Side-chain swaps in a nanobody designed against the methyltransferase RsmG

The starting design is a nanobody (VHH) modelled against ribosomal RNA small subunit methyltransferase G from Actinomycetota. All structures and outcomes here are computed predictions about the interface, not measurements.

Target: MLRGEGELRGLIGPREQSRLWERHLLNSAAVVQHLPSTGLIVDVGSGAGLPGVVIAAMLPDAEVVLLEPMERRTQWLEEVVSTLGLTNARVERGRAEEYDGVLEADVVTARAVAATEKLARWCLPLLRPGGQLVALKGSSAAKELESAKYVLRKLGGDAGEVLDAPTIEGVDSTTVVRVMLKTVR

Starting nanobody: QVQLQESGGGLVQAGGSLRLSCAASGRTFGIDIMGWFRQAPGKEREFVAAIDVALGFTYDADSVKGRFAISRDNAKNTVYLQMNSLKPEDTAVYYCAADNLNQDPDSTEDWNYWGQGTQVTVSS

Residues are numbered sequentially along each chain, without an antibody numbering scheme. The binder's CDR1 lies by the target's His24 and Arg111, and CDR2 rests on the target's Trp21, Arg72, Arg73 and Trp76. CDR3 reaches the target's Pro69, Glu97 and Trp122. Every swap is in the binder, and each mutant is built from and compared with the current lead, initially this design.

Does swapping Gly30 to Lys in CDR1 and Asp110 to Gly in CDR3 enhance binding? Result: No, predicted binding falls sharply. The mutant cannot be placed reliably, so its contacts are unknown. Lysine may be unwelcome near the target's positive Arg111, while glycine removes a side chain that lay against the target's Trp122.

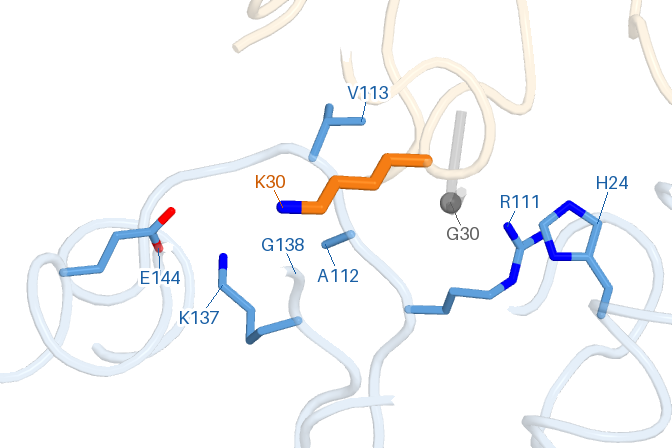
Gly30 to Lys near the target's Arg111 and Val113, with the old side chain gray, the new one orange and target residues blue. Here and below, any dashes link polar atoms that lie close in one sampled model; the text counts only contacts that most of the models share.

How do Ala54 to Met in CDR2 and Leu101 to Met in CDR3 change affinity? Result: They are predicted to raise it, and this mutant becomes the current lead. Ala54 touched only the target's Trp21, whereas Met54 also reaches Leu20, His24 and Ala48. Met101 keeps the target's Trp122 and trades Gly45 for Val44, Val113 and Leu119. Flexible, nonpolar chains plausibly fill both sites better, though their contributions cannot be separated.

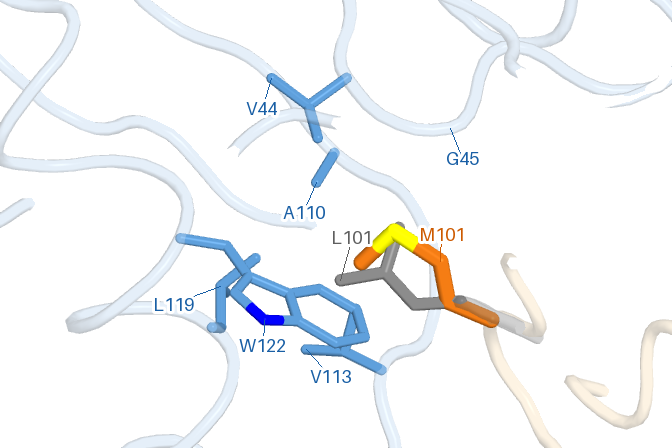
Leu101 to Met among the target's Val44, Val113, Leu119 and Trp122.

Are Ile33 to Met in CDR1 and Leu55 to Phe in CDR2 expected to be affinity-enhancing or affinity-reducing? Result: Expected to be strongly reducing. Met33 settles against the target's Met70, and Phe55 meets the same target residues as leucine: Trp21, Ala48 and Trp76. Meanwhile, the binder's Gln103 loses the target's Pro69 and Arg95, suggesting that the swaps shift how CDR3 sits.

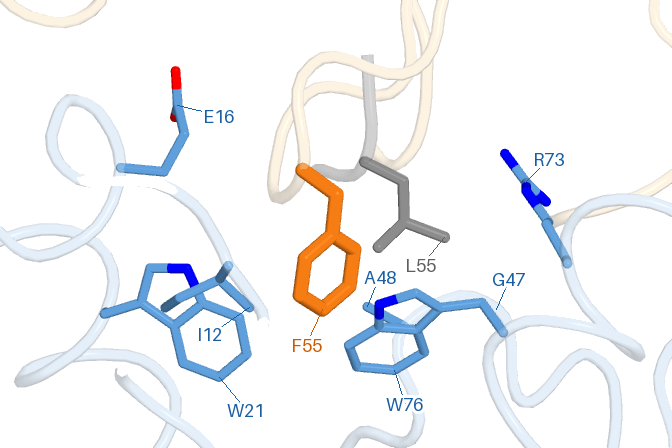
Leu55 to Phe beside the target's Trp21, Ala48 and Trp76.

Does swapping Phe29 to Trp in CDR1 and Met54 to Glu enhance binding? Result: No, it is predicted to reduce binding. Trp29 leaves the target's His24 for Arg111, Val113 and Leu136. Glu54 forms a hydrogen bond with the target's His24 and a salt bridge with Arg111, but gives up methionine's packing around Trp21. The new polar bonds may not repay that loss.

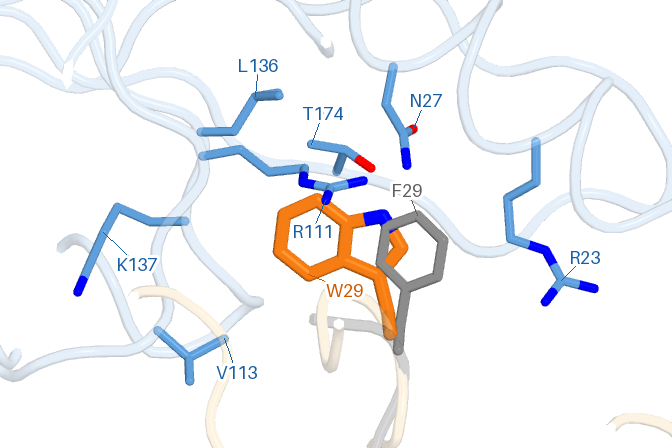
Phe29 to Trp near the target's Arg23, Arg111, Val113 and Leu136.

How does Gln103 to Arg in CDR3 change affinity? Result: It is predicted to raise it, and Arg103 joins the current lead. Both side chains lie against the target's Pro69, Arg95 and Trp122, but arginine turns a hydrogen bond with the target's Glu97 into a salt bridge. That pairing apparently outweighs the nearby positive charge of Arg95 and the loss of hydrogen bonds to Arg95 and Ala96.

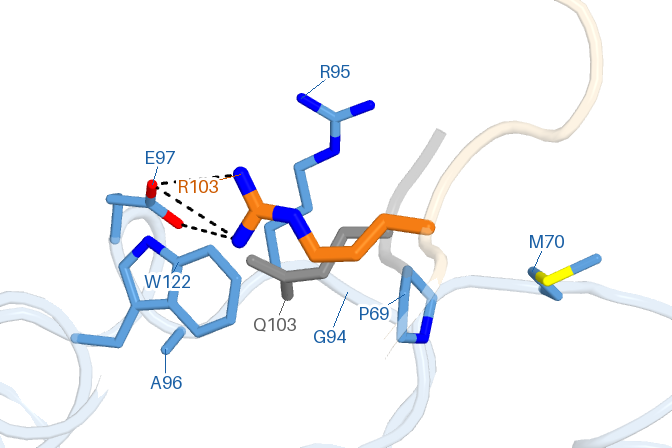
Gln103 to Arg among the target's Pro69, Arg95, Glu97 and Trp122.

Are Asn100 to Val and Arg103 to Phe, both in CDR3, expected to strengthen or weaken binding? Result: Expected to weaken it. Asn100 lay against the target's Val113 and Ala114 and made a backbone hydrogen bond to Arg111, while valine makes no lasting contact. Phe103 abandons arginine's partners, including the target's Glu97, and touches only Met70. Either loss could matter.

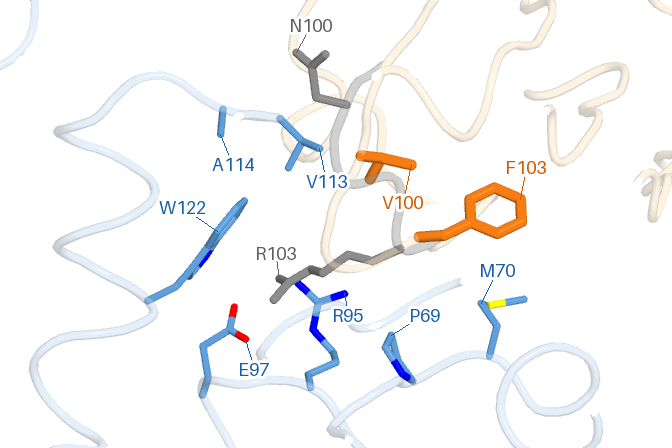
Asn100 to Val and Arg103 to Phe, with the target's Met70, Glu97, Val113 and Ala114.

Does swapping Asn100 to Glu and Trp111 to Tyr in CDR3 enhance binding? Result: Yes, predicted binding improves, and both swaps enter the current lead. Glu100 keeps asparagine's contacts and adds a hydrogen bond to the backbone of the target's Ala114. The binder's residue 111 has no persistent target contact in either form. Glutamate offers the more visible explanation, but an indirect contribution from tyrosine remains possible.

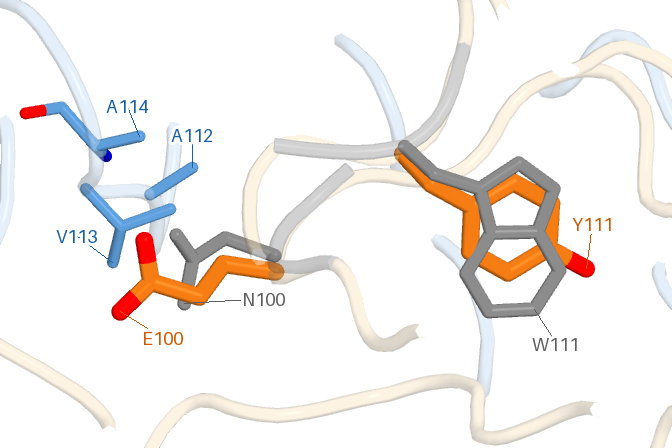
Asn100 to Glu and Trp111 to Tyr, with the target's Ala112, Val113 and Ala114.

How do Leu55 to His and, in CDR3, Pro105 to Ile change affinity? Result: They are predicted to lower it. His55 keeps the target's Ala48, Arg73 and Trp76 but loses Trp21, perhaps because a polar ring suits this patch less well. Ile105 touches the target's Met70 as proline did, though it cannot restrain the loop in the same way.

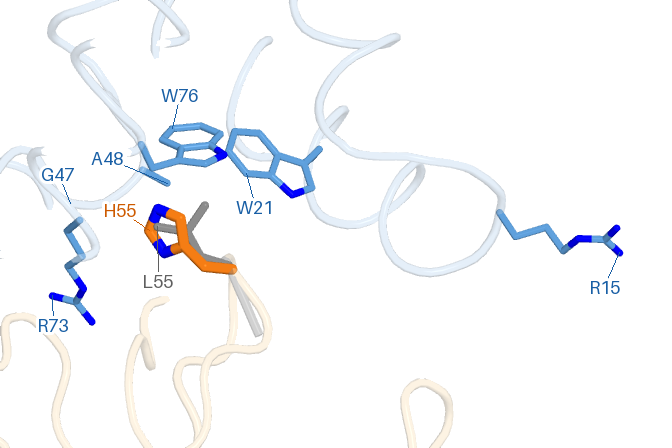
Leu55 to His near the target's Trp21, Ala48, Arg73 and Trp76.

Is Arg103 to Pro expected to be affinity-enhancing or affinity-reducing? Result: Expected to be strongly reducing. Proline only grazes the target's Met70 and Arg95, losing both the Glu97 salt bridge and the packing on Pro69 and Trp122. Its ring may also distort CDR3, since the binder's Glu100 loses its backbone hydrogen bond to the target's Arg111.

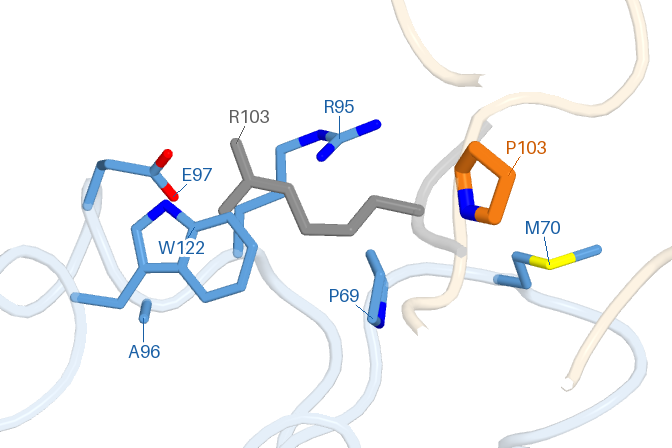
Arg103 to Pro near the target's Met70, Arg95, Glu97 and Trp122.

Does swapping Leu55 to Tyr and Met101 back to Leu enhance binding? Result: No, predicted binding drops steeply. Tyr55 gains a hydrogen bond to the backbone of the target's Gly47 but loses Trp21. Leu101 retains only the target's Trp122, letting go of Val44, Gly45, Ala112 and Leu119. Branched leucine may reach less deeply than methionine, although tyrosine could share the blame.

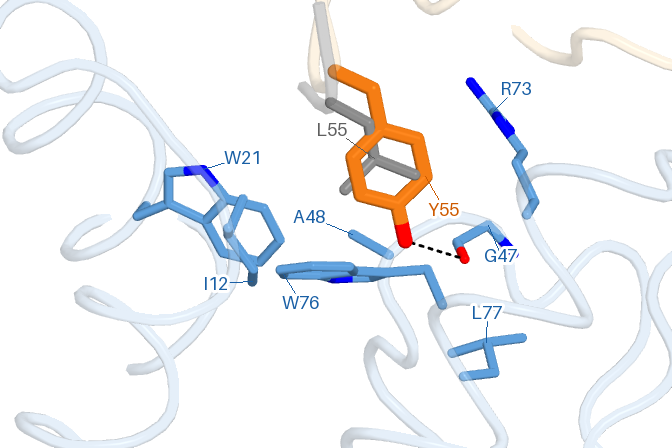
Leu55 to Tyr beside the target's Trp21, Gly47, Arg73 and Trp76.

How does Asn112 to Gln in CDR3 change affinity? Result: It is predicted to leave it about the same, so the current lead keeps Asn112. Both amides merely brush the target's Ala114, and the extra length finds no new partner.

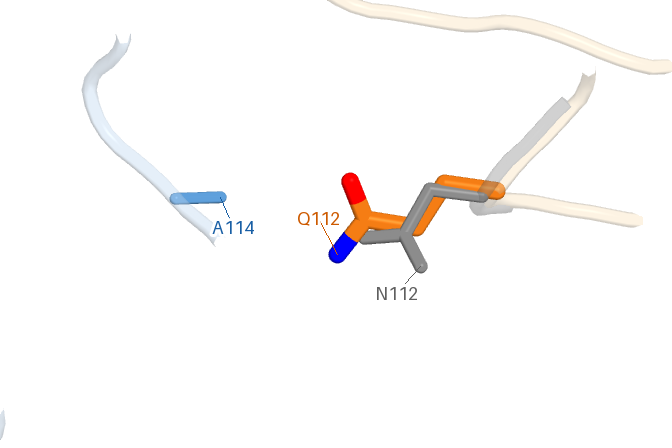
Asn112 to Gln beside the target's Ala114.

Are Phe57 to Leu in CDR2 and Arg103 to Leu expected to strengthen or weaken binding? Result: Expected to weaken it. Leu57 rests on the target's Arg72 as phenylalanine did. Leu103 keeps the target's Pro69 and Trp122 but loses Arg95 and, being uncharged, cannot pair with Glu97.

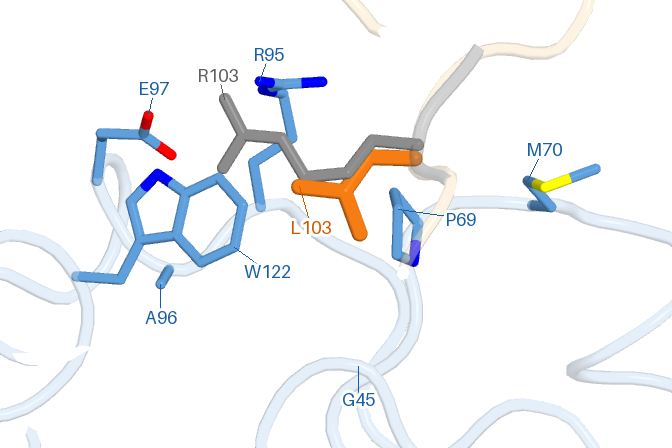
Arg103 to Leu among the target's Pro69, Arg95, Glu97 and Trp122.

Does swapping Arg103 to Met and Asp110 to Trp enhance binding? Result: No, it is predicted to reduce binding. Trp110 gains packing on the target's Trp122, where aspartate only skimmed Arg95. Met103, however, holds only the target's Pro69. The added aromatic contact seems unable to make up for arginine's lost salt bridge and packing.

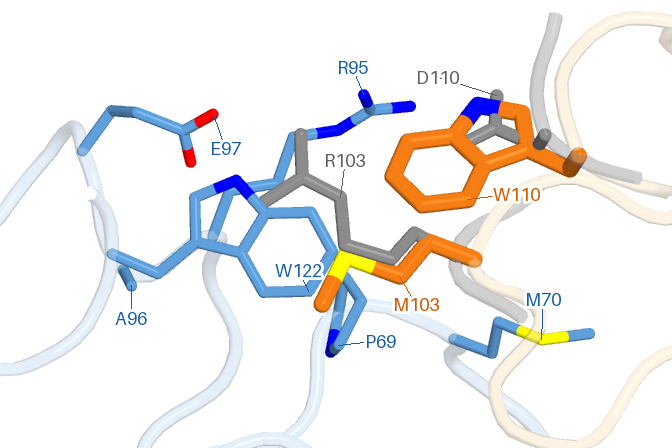
Arg103 to Met and Asp110 to Trp, with the target's Pro69, Arg95, Glu97 and Trp122.

How does Asp52 to Thr in CDR2 change affinity? Result: Predicted affinity is about unchanged, and Asp52 stays. Threonine gives up the salt bridge to the target's Arg73, while the binder's Leu55 picks up the target's Arg15 and the binder's Phe57 picks up Arg73. These contacts may compensate, or the bridge may be worth little.

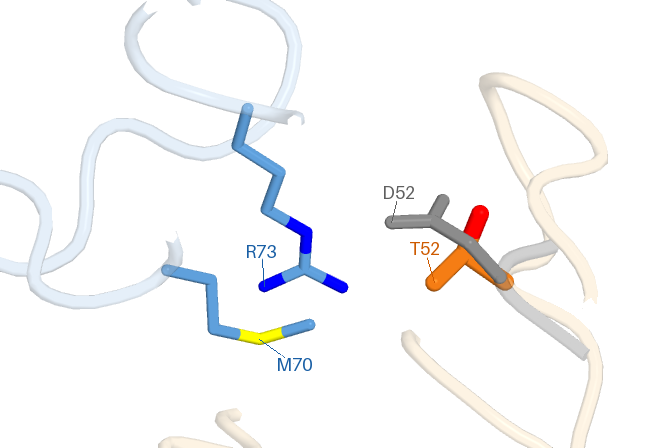
Asp52 to Thr near the target's Met70 and Arg73.

Is Phe57 to Leu on its own expected to be affinity-enhancing or affinity-reducing? Result: Expected to be neither, so Phe57 stays. Leucine still lies against the target's Arg72, and the ring appears dispensable. This points to Arg103 to Leu as the costly swap when the two were combined.

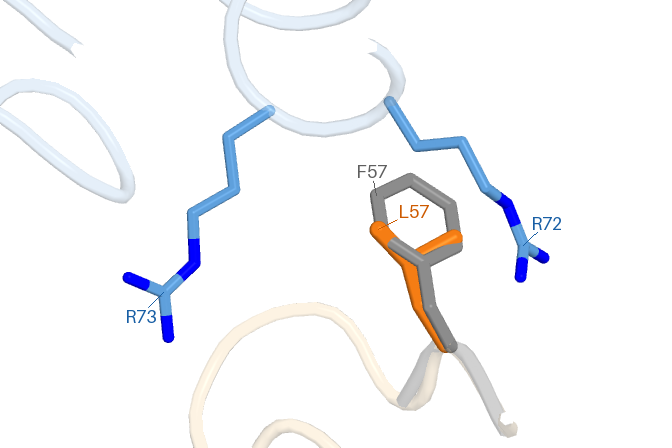
Phe57 to Leu beside the target's Arg72 and Arg73.

The best design overall carries Ala54 to Met, Asn100 to Glu, Leu101 to Met, Gln103 to Arg and Trp111 to Tyr. It is predicted to bind far better than the starting design, with a confidently modelled interface.

Final nanobody: QVQLQESGGGLVQAGGSLRLSCAASGRTFGIDIMGWFRQAPGKEREFVAAIDVMLGFTYDADSVKGRFAISRDNAKNTVYLQMNSLKPEDTAVYYCAADEMNRDPDSTEDYNYWGQGTQVTVSS

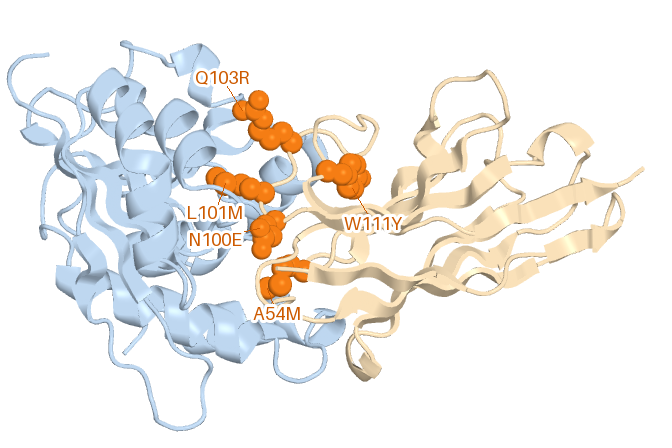
The final complex, with the target pale blue, the binder pale orange and the side chains that differ from the start as orange spheres.

So what does this target want from a binder? The predictions most clearly favor a long, positive side chain at binder position 103, lying along the target's Pro69 and Trp122 and pairing with Glu97. They also favor flexible, nonpolar methionines at binder positions 54, by the target's Leu20 and Trp21, and 101, by its Val44, Leu119 and Trp122. Glutamate at binder position 100 suits the backbone of the target's Ala114. These last three preferences all come from paired swaps.

Around that core, the favored binder keeps Phe29 against the target's His24, Asp32 between its Arg73 and Arg111, and Leu55 between its Trp21 and Trp76. Binder positions 52, 57 and 112 tolerate the modest swaps tried. The predictions argue against proline or other nonpolar residues at 103. Less firmly, because other swaps came along, they disfavor aromatic rings at 55, tryptophan at 29, glutamate at 54, valine at 100, and lysine at 30 with glycine at 110.